Side-chain replacements in a nanobody against an AraC-type arabinose-binding/dimerisation domain

The target is an AraC-type arabinose-binding/dimerisation domain-containing protein.

Target sequence: MRMIPTPTRINAPGTPPKTIEEFIGLVNSGHRDISIARMVSPHGWSEPGQTPEFDEFTLVLKGTLTVETRTGTHKITAGQCLIAEKGEWVRYSTPDEGGAEYVAICVPAFTPATVHRDE

Starting nanobody, numbered sequentially along the chain: EVQLVESGGGVVQPGGSLRLSCAASGFTDNAYISYWYRQAAGIERELIARIFAGGFTEYVDSVKGRFTISRDNSENTMYLQMNSLRAEDTGLYYCAKLRIVYGAPSETIWGQGTLVTVSS

Predicted structure:
Amino acid sequence: MRMIPTPTRINAPGTPPKTIEEFIGLVNSGHRDISIARMVSPHGWSEPGQTPEFDEFTLVLKGTLTVETRTGTHKITAGQCLIAEKGEWVRYSTPDEGGAEYVAICVPAFTPATVHRDE
Amino acid sequence: EVQLVESGGGVVQPGGSLRLSCAASGFTDNAYISYWYRQAAGIERELIARIFAGGFTEYVDSVKGRFTISRDNSENTMYLQMNSLRAEDTGLYYCAKLRIVYGAPSETIWGQGTLVTVSS
């Protein structure tokens, strides 16, 4: 058993910037099979779309995360969970007041090389 | 300007110990994976140990159990404790840090190296 006493804060793209705290993954713990990060996205945050090589499971803790897909736009609120399968195009944003706080779990672990964000 | 400076290398007999230091300056955050590499004459530089930002460590098999990587974040210093040294451990030892920024190319910062000679 090993405890992770603190995450690593990682700089991320997006405007205005969000907070990423990686507990498990490439940078904090060296795990490659899974990553777990806590995110805090402010009101008005957005980022480019992405077509990742990983599955991403997102549990929203507070506020509302907006998810655009090829087939529509979805709002995920506190207590709800999203599955974004690898190879799917998704675009995340927090346009609603209060932003969002959420946990993102990636299988395999998130890397910059596997996220494939749009230009 | 970011810099890494190794120290602590020297000449030691087989079975001896050395402790290397890697002093870091100019770094503004902790989103780095930190490494020790070594290079013997005529051989490519090889990774021997790493420490992740959260303090987890990994070692190559040839040094596992003999070498220990550690750090003191309050002094921005990383260490390599080398015990039970062997002739094949002779080489130039480098520290390195890989900067991770999502949405940007990763950047590796290298030190200048410190020489370790294990001879009887």
């Amino acid at each position: 058993m090993r405890m992770i006493p603190t995450p690593t804060r990682i700089n991320a793209p997006g405007t205005p910037p969000k907070t990423i705290e990686e507990f498990i993954g490439l940078v904090n713990s060296g795990h490659r099979d899974i990553s777990i990060a806590r995110m805090v996205s402010p009101h008005g945050w957005s980022e480019p779309g992405q077509t990742p090589e990983f599955d991403e499971f997102t549990l929203v803790l507070k506020g509302t995360l907006t998810v655009e897909t090829r087939t529509g736009t979805h709002k995920i609120t506190a207590g709800q969970c999203l599955i974004a399968e690898k190879g799917e195009w998704v675009r995340y944003s927090t346009p609603d007041e209060g932003g969002a706080e959420y946990v993102a779990i990636c299988v395999p672990a998130f890397t910059p090389a596997t996220v494939h964000r749009d230009e | 300007e970011v810099q890494l400076v190794e120290s602590g290398g020297g000449v030691v007999q087989p079975g001896g110990s050395l402790r290397l230091s890697c002093a870091a300056s100019g770094f503004t955050d902790n989103a780095y994976i930190s490494y020790w590499y070594r290079q013997a004459a005529g051989i490519e530089r090889e990774l021997i140990a790493r420490i992740f930002a959260g303090g987890f460590t990994e070692y190559v098999d040839s040094v596992k159990g003999r070498f220990t990587i550690s750090r003191d974040n309050s002094e921005n210093t990383m260490y390599l404790q080398m015990n039970s040294l062997r002739a094949e451990d002779t080489g130039l030892y480098y520290c390195a840090k890989l900067r991770i920024v999502y949405g940007a190319p990763s950047e590796t910062i290298w030190g200048q190296g410190t020489l370790v000679t294990v001879s009887s």

All structures and binding effects described here come from computation, not experiment.

Design 1 makes the binder replacements N30D/A53T/F56W, and predicted binding is stronger. D30 gains a hydrogen bond to target N11, as does neighbouring binder D29. T53 keeps alanine's contacts with target T8 and V27, while its hydroxyl adds hydrogen bonds to T8, N28 and the V27 backbone. W56 still meets target R2 but loses I4 and S29. The new hydrogen bonds plausibly outweigh the lost packing, although no replacement is isolated. This design becomes the running best.

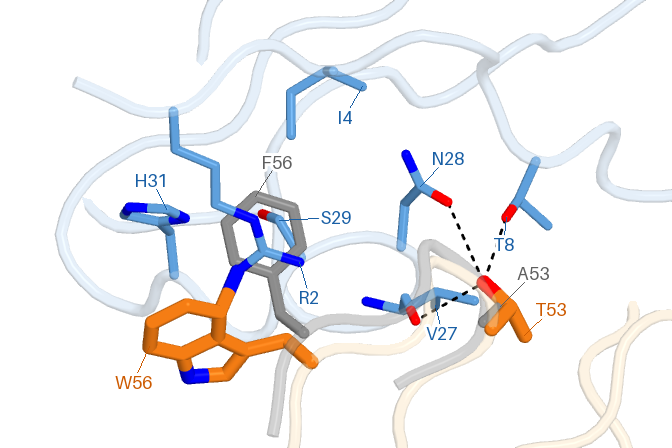
A53T/F56W near target R2, I4, T8, V27 and N28, with old side chains gray, new ones orange and target residues blue. These views use one predicted model apiece and draw its polar contacts as dashes; the text follows the consensus of the predictions, so the two can differ.

Design 2, Y102L, is inferior to the running best by the score. Leucine keeps the backbone hydrogen bond with target N11 and rests against I10, A12 and F110, but cannot reproduce tyrosine's hydrogen bonds to K18, E47 and R117. This partly charged site probably suits a ring with a polar tip, and Y102 stays.

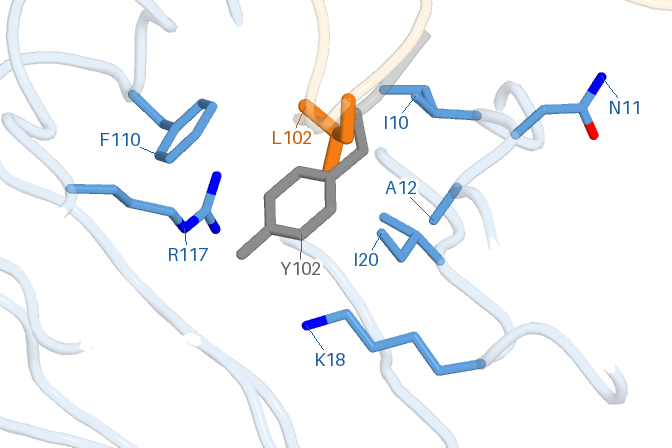
Y102L beside target N11, K18, F110 and R117.

With F52W, design 3 has weaker predicted binding. Both rings lie against target S29 and G30, but tryptophan trades V27 for L26. The larger indole may fit this stretch less well, and phenylalanine is retained.

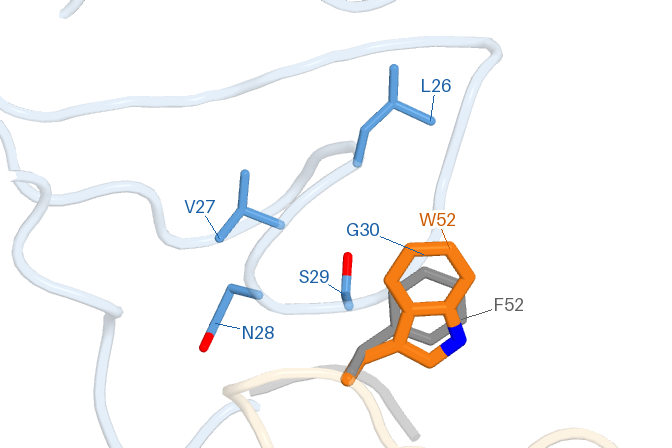
F52W along target L26 to G30.

Design 4 carries D30Q and is far less likely to bind, by the model. Aspartate hydrogen-bonds to target N11, whereas the glutamine variant cannot be placed reliably. Added length or lost charge may matter, but there are no dependable new contacts to explain so large a drop.

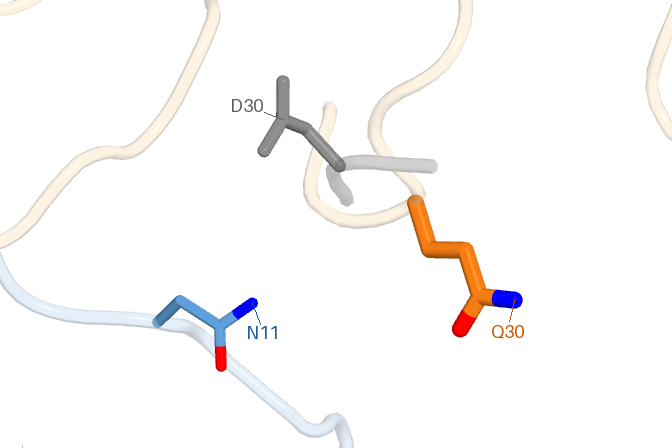
D30Q next to target N11.

Design 5 combines D30N/W56F/Y102W/T108E, and predicted binding is much weaker. No reliable complex emerges. The replacements alter the binder's link to target N11 and remove the tyrosine hydroxyl near target K18, E47 and R117, while binder T108 has no consistent contact to lose. Their separate costs are unknown.

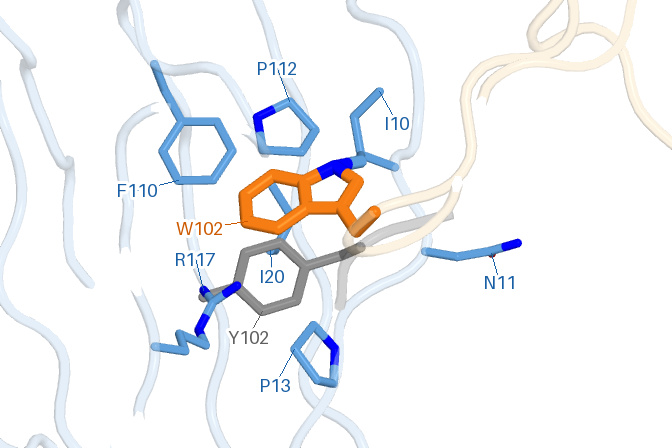
Y102W among target I10, I20, F110 and R117.

D29Q/F52W/T53F/Y102R makes design 6 far inferior by the score. Its binding geometry is uncertain. F53 lacks the hydroxyl that bonds to target T8 and N28, and R102 would bring positive charge toward target K18 and R117. Either could compound the already unfavorable F52W.

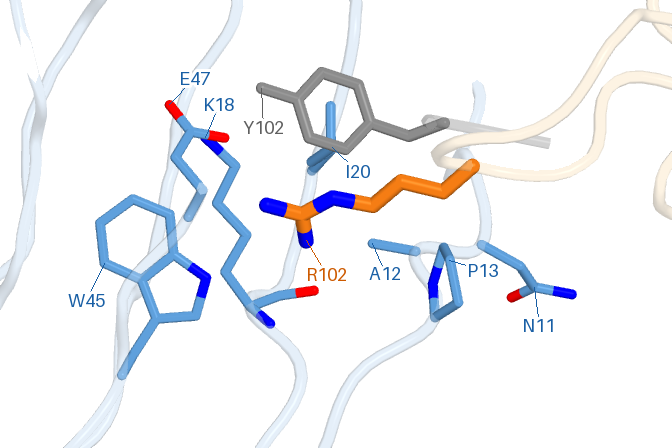
Y102R laid onto the earlier design's pose, near target N11, K18, I20 and E47.

In design 7, I100R greatly weakens predicted binding. Isoleucine sits against target I10 and V27, and with arginine the model finds no convincing arrangement. A long, charged side chain is probably costly to bury against these nonpolar residues.

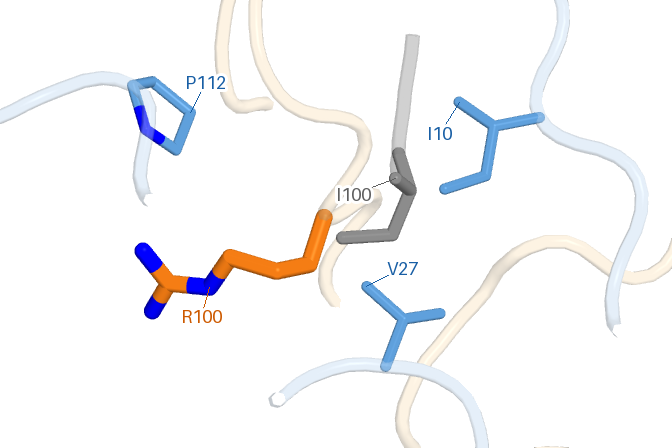
I100R overlaid on the earlier design's pose, with target I10, V27 and P112.

Design 8, F52V, is less likely to bind, by the model. Valine touches target V27 and G30 but no longer reaches S29. Nearby, binder T53 loses hydrogen bonding to target T8 and the V27 backbone, and binder G54 loses a bond to target N28. Together with F52W, this suggests that phenylalanine has the size needed to seat the CDR2 loop.

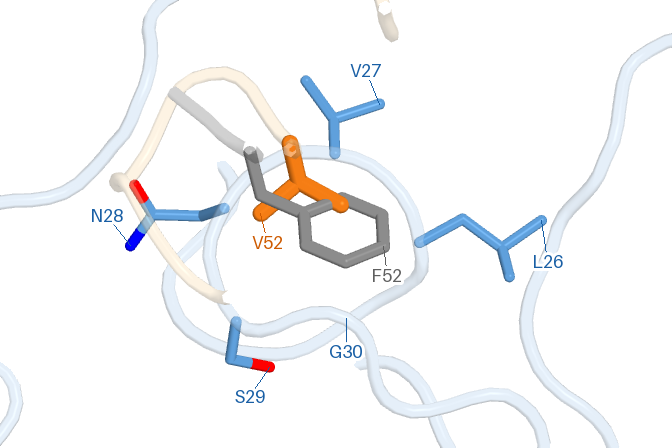
F52V along target L26 to G30.

Design 9 introduces I33D/T53Y/G103Y and is far inferior by the score. The binder has no well-defined placement. D33 puts charge where isoleucine meets nonpolar target V27, Y53 puts a large ring in threonine's hydrogen-bonded site, and Y103 enlarges a residue that only grazes target R117. Any of these could contribute.

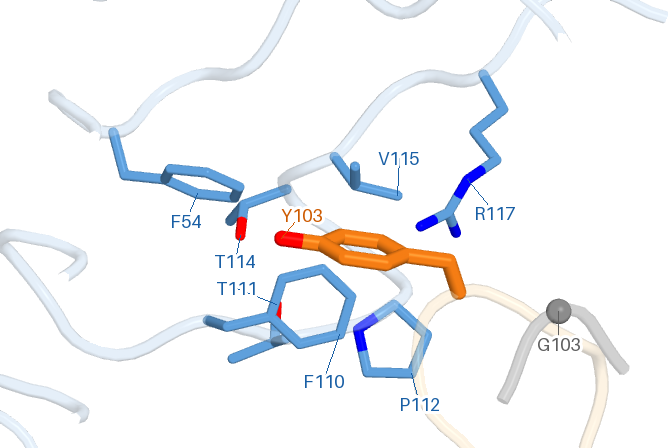
G103Y laid onto the earlier design's pose, near target F110, P112 and R117.

For design 10, D29S/W56R/I100G, predicted binding is much weaker. No trustworthy complex is obtained. G100 removes the side chain that covers target I10 and V27, R56 would face the like-charged target R2, and S29 shortens a partner of target N11. Design 1 remains the running best.

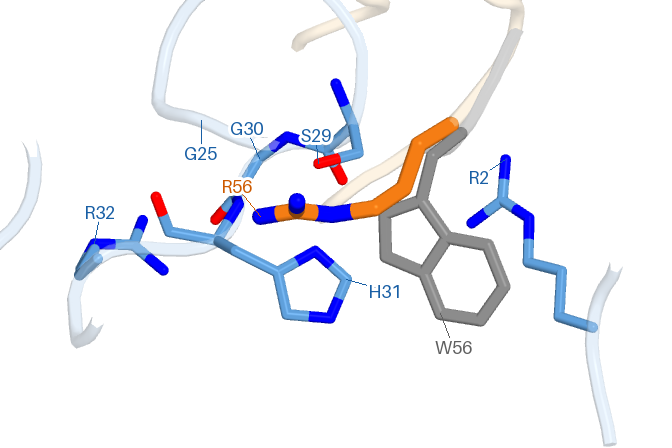
W56R overlaid on the earlier design's pose, with target R2, S29 and R32.

Design 11 applies W56F alone and is superior by the score. Whereas tryptophan contacts only target R2, phenylalanine also lies against I4 and S29, suggesting that the smaller ring settles in more fully. Binder Y102 meanwhile exchanges target K18 and I20 for I10 and P112. The gain in design 1 therefore probably comes from N30D, A53T or both. The new running best carries just N30D/A53T.

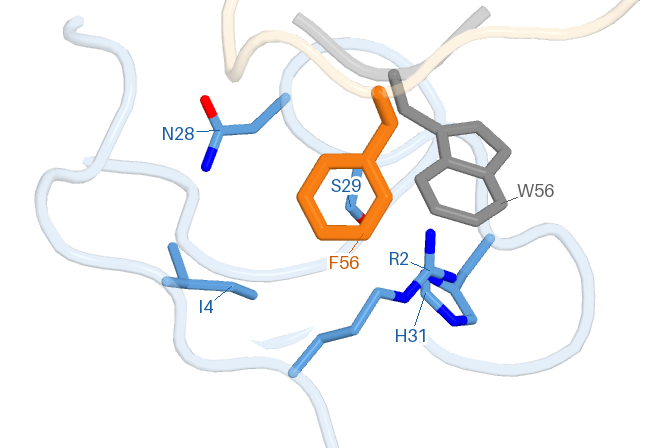
W56F beside target R2, I4 and S29.

Design 12, G54T/F56W/Y102L/G103K, is far less likely to bind, by the model. Its orientation on the target is unresolved. It includes the less favored W56 and L102, and adds a branched side chain at binder G54, whose backbone hydrogen-bonds to target N28. That close approach may need glycine, although this combination cannot establish it.

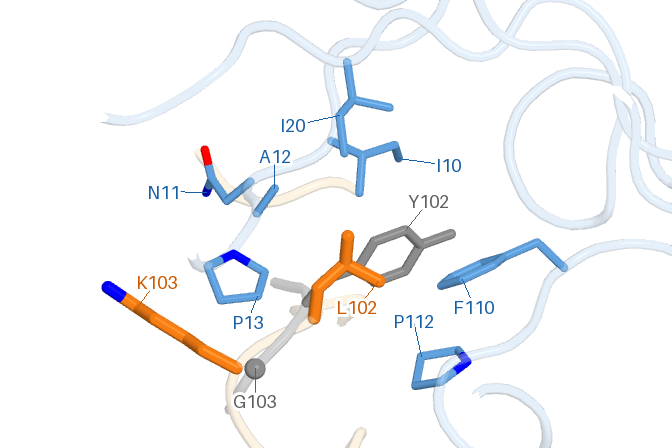
Y102L/G103K near target I10, N11, P13 and F110.

T53N gives design 13 weaker predicted binding. Asparagine preserves the hydrogen bond to target T8, the packing against T8 and V27, and the backbone pairing with V27. It loses threonine's side-chain bonds to target N28 and the V27 backbone, and binder F52 loses touch with V27. Polarity alone appears insufficient without threonine's compact geometry, and T53 is kept.

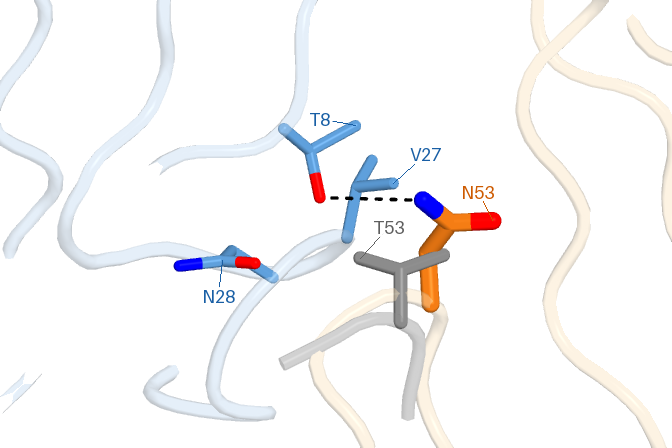
T53N with target T8, V27 and N28.

Design 14 contains D29S/F56R/Y102W/T108D and is far inferior by the score. S29 of the binder still bonds to target N11, and binder D108 makes no lasting contact. R56 bonds to the backbone of target S29, but loses I4 and sits close to the positive R2. W102 exchanges target I10 and P112 for A12, I20 and R117. Charge repulsion at position 56 is a plausible contributor, though not an isolated one.

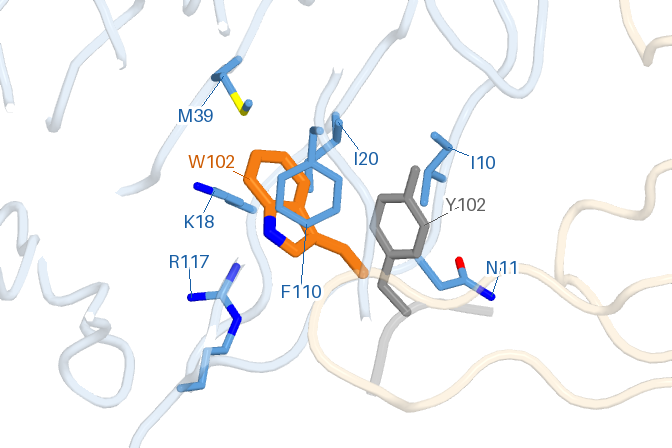
Y102W among target N11, I20, F110 and R117.

With A31N/T53Y/G54L/G103D, design 15 has much weaker predicted binding. It cannot be positioned with confidence. Binder A31 and G103 only brush the target beforehand, whereas T53 and G54 hydrogen-bond to the site formed by target T8, V27 and N28. Crowding by tyrosine and leucine there is a reasonable but unproven explanation.

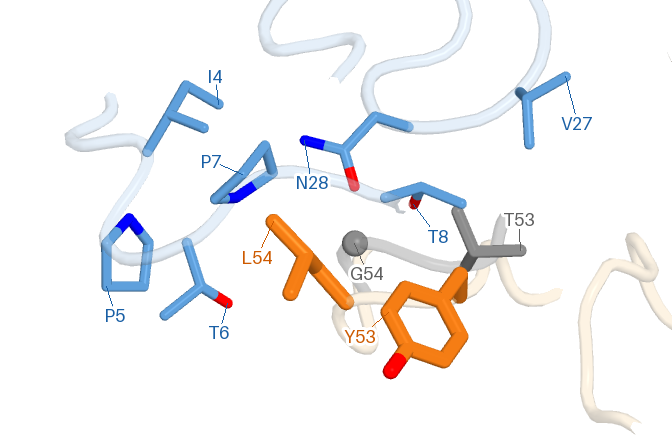
T53Y/G54L near target I4, T8, V27 and N28.

Design 16, R50S/V101T/G103W/S106G, is more likely to bind, by the model. S50 removes a positive charge close to target R32. Where glycine scarcely reaches target P13, W103 lies against P13, E47 and R117 and hydrogen-bonds to the P13 backbone. Binder Y102 gives up target I10 and P112 but regains I20 and hydrogen bonds to K18 and E47. Binder T101 makes only glancing contact, and G106 none that persists. Reduced repulsion and the added indole surface may both help, but their effects are not separated. All four replacements enter the running best.

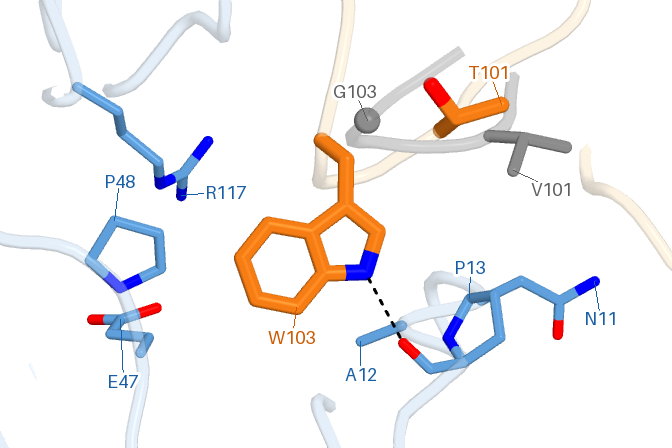
V101T/G103W beside target N11, P13, E47 and R117.

A31T/F56R/Y102W/W103P leaves design 17 far inferior by the score. The binder shifts on the target. T31 gains hydrogen bonds to target R9 and N11, but R56 loses target R2 and I4, W102 lacks tyrosine's bonds to target K18, E47 and R117, and P103 retains only target R117. Binder I33 and F52 also lose their earlier packing, so the new bonds apparently fail to offset widespread losses.

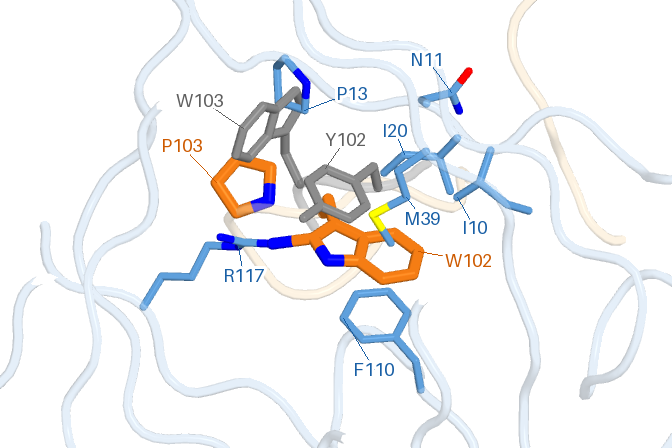
Y102W/W103P near target P13, I20, M39, F110 and R117.

Design 18 makes G54H/F56E/T101W/A104W, and predicted binding is much weaker. No dependable structure results. H54 adds bulk beside target N28, E56 removes the ring that meets target R2, I4 and S29, and the tryptophans enlarge lightly contacting CDR3 positions. Whatever attraction glutamate might have for target R2 does not rescue the combination.

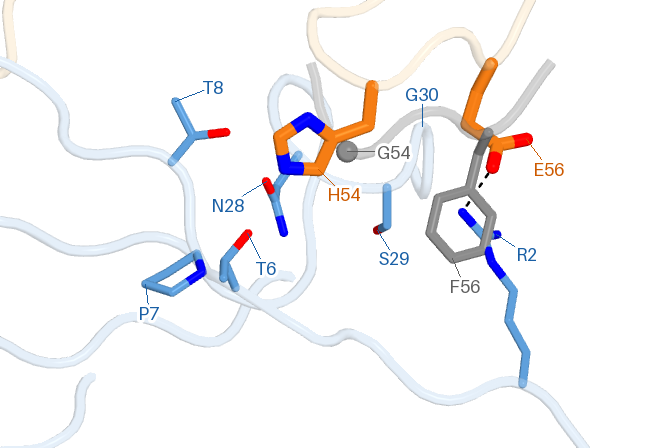
G54H/F56E near target R2, T8, N28 and S29.

The overall best is design 16, which carries N30D/R50S/A53T/V101T/G103W/S106G. Its predicted binding is much stronger than that of the starting nanobody, and its interface is modelled with confidence.

Final sequence: EVQLVESGGGVVQPGGSLRLSCAASGFTDDAYISYWYRQAAGIERELIASIFTGGFTEYVDSVKGRFTISRDNSENTMYLQMNSLRAEDTGLYYCAKLRITYWAPGETIWGQGTLVTVSS

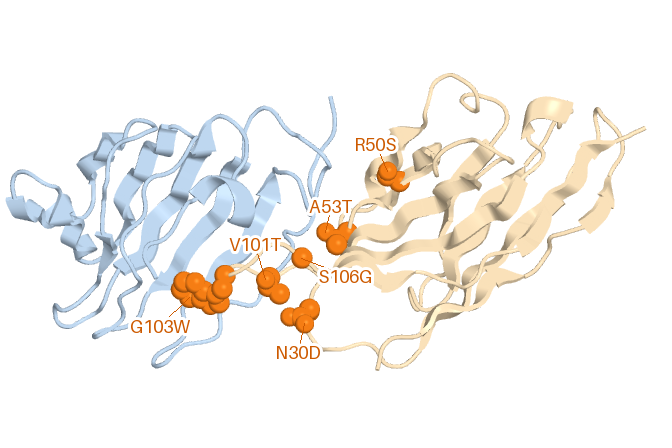
The whole final complex, with the target pale blue, the binder pale orange and side chains that differ from the start as orange spheres.

The predictions favor a binder whose CDR2 fits closely along target V27 to G30. This means phenylalanine at 52 rather than tryptophan or valine, threonine at 53 for hydrogen bonds to target T8, V27 and N28, and phenylalanine at 56 against target R2, I4 and S29. Glycine at 54 also appears preferred, although it is replaced only in combinations. Binder E58, which is never varied, forms a salt bridge with target R32. In CDR1, the favored design offers D30 to target N11 and nonpolar I33 to target V27.

In CDR3, the predictions favor hydrophobic I100 against target I10 and V27, and Y102 for aromatic packing combined with hydrogen bonds to target K18, E47 and R117. Binder W103, lying against target P13, and a small neutral residue at 50 are supported as part of a group. The predictions argue against charge at 100, glutamine at 30 and replacing tyrosine at 102. Less directly, they discourage bulky residues at 53 and 54 and positive side chains facing target R2 or R32.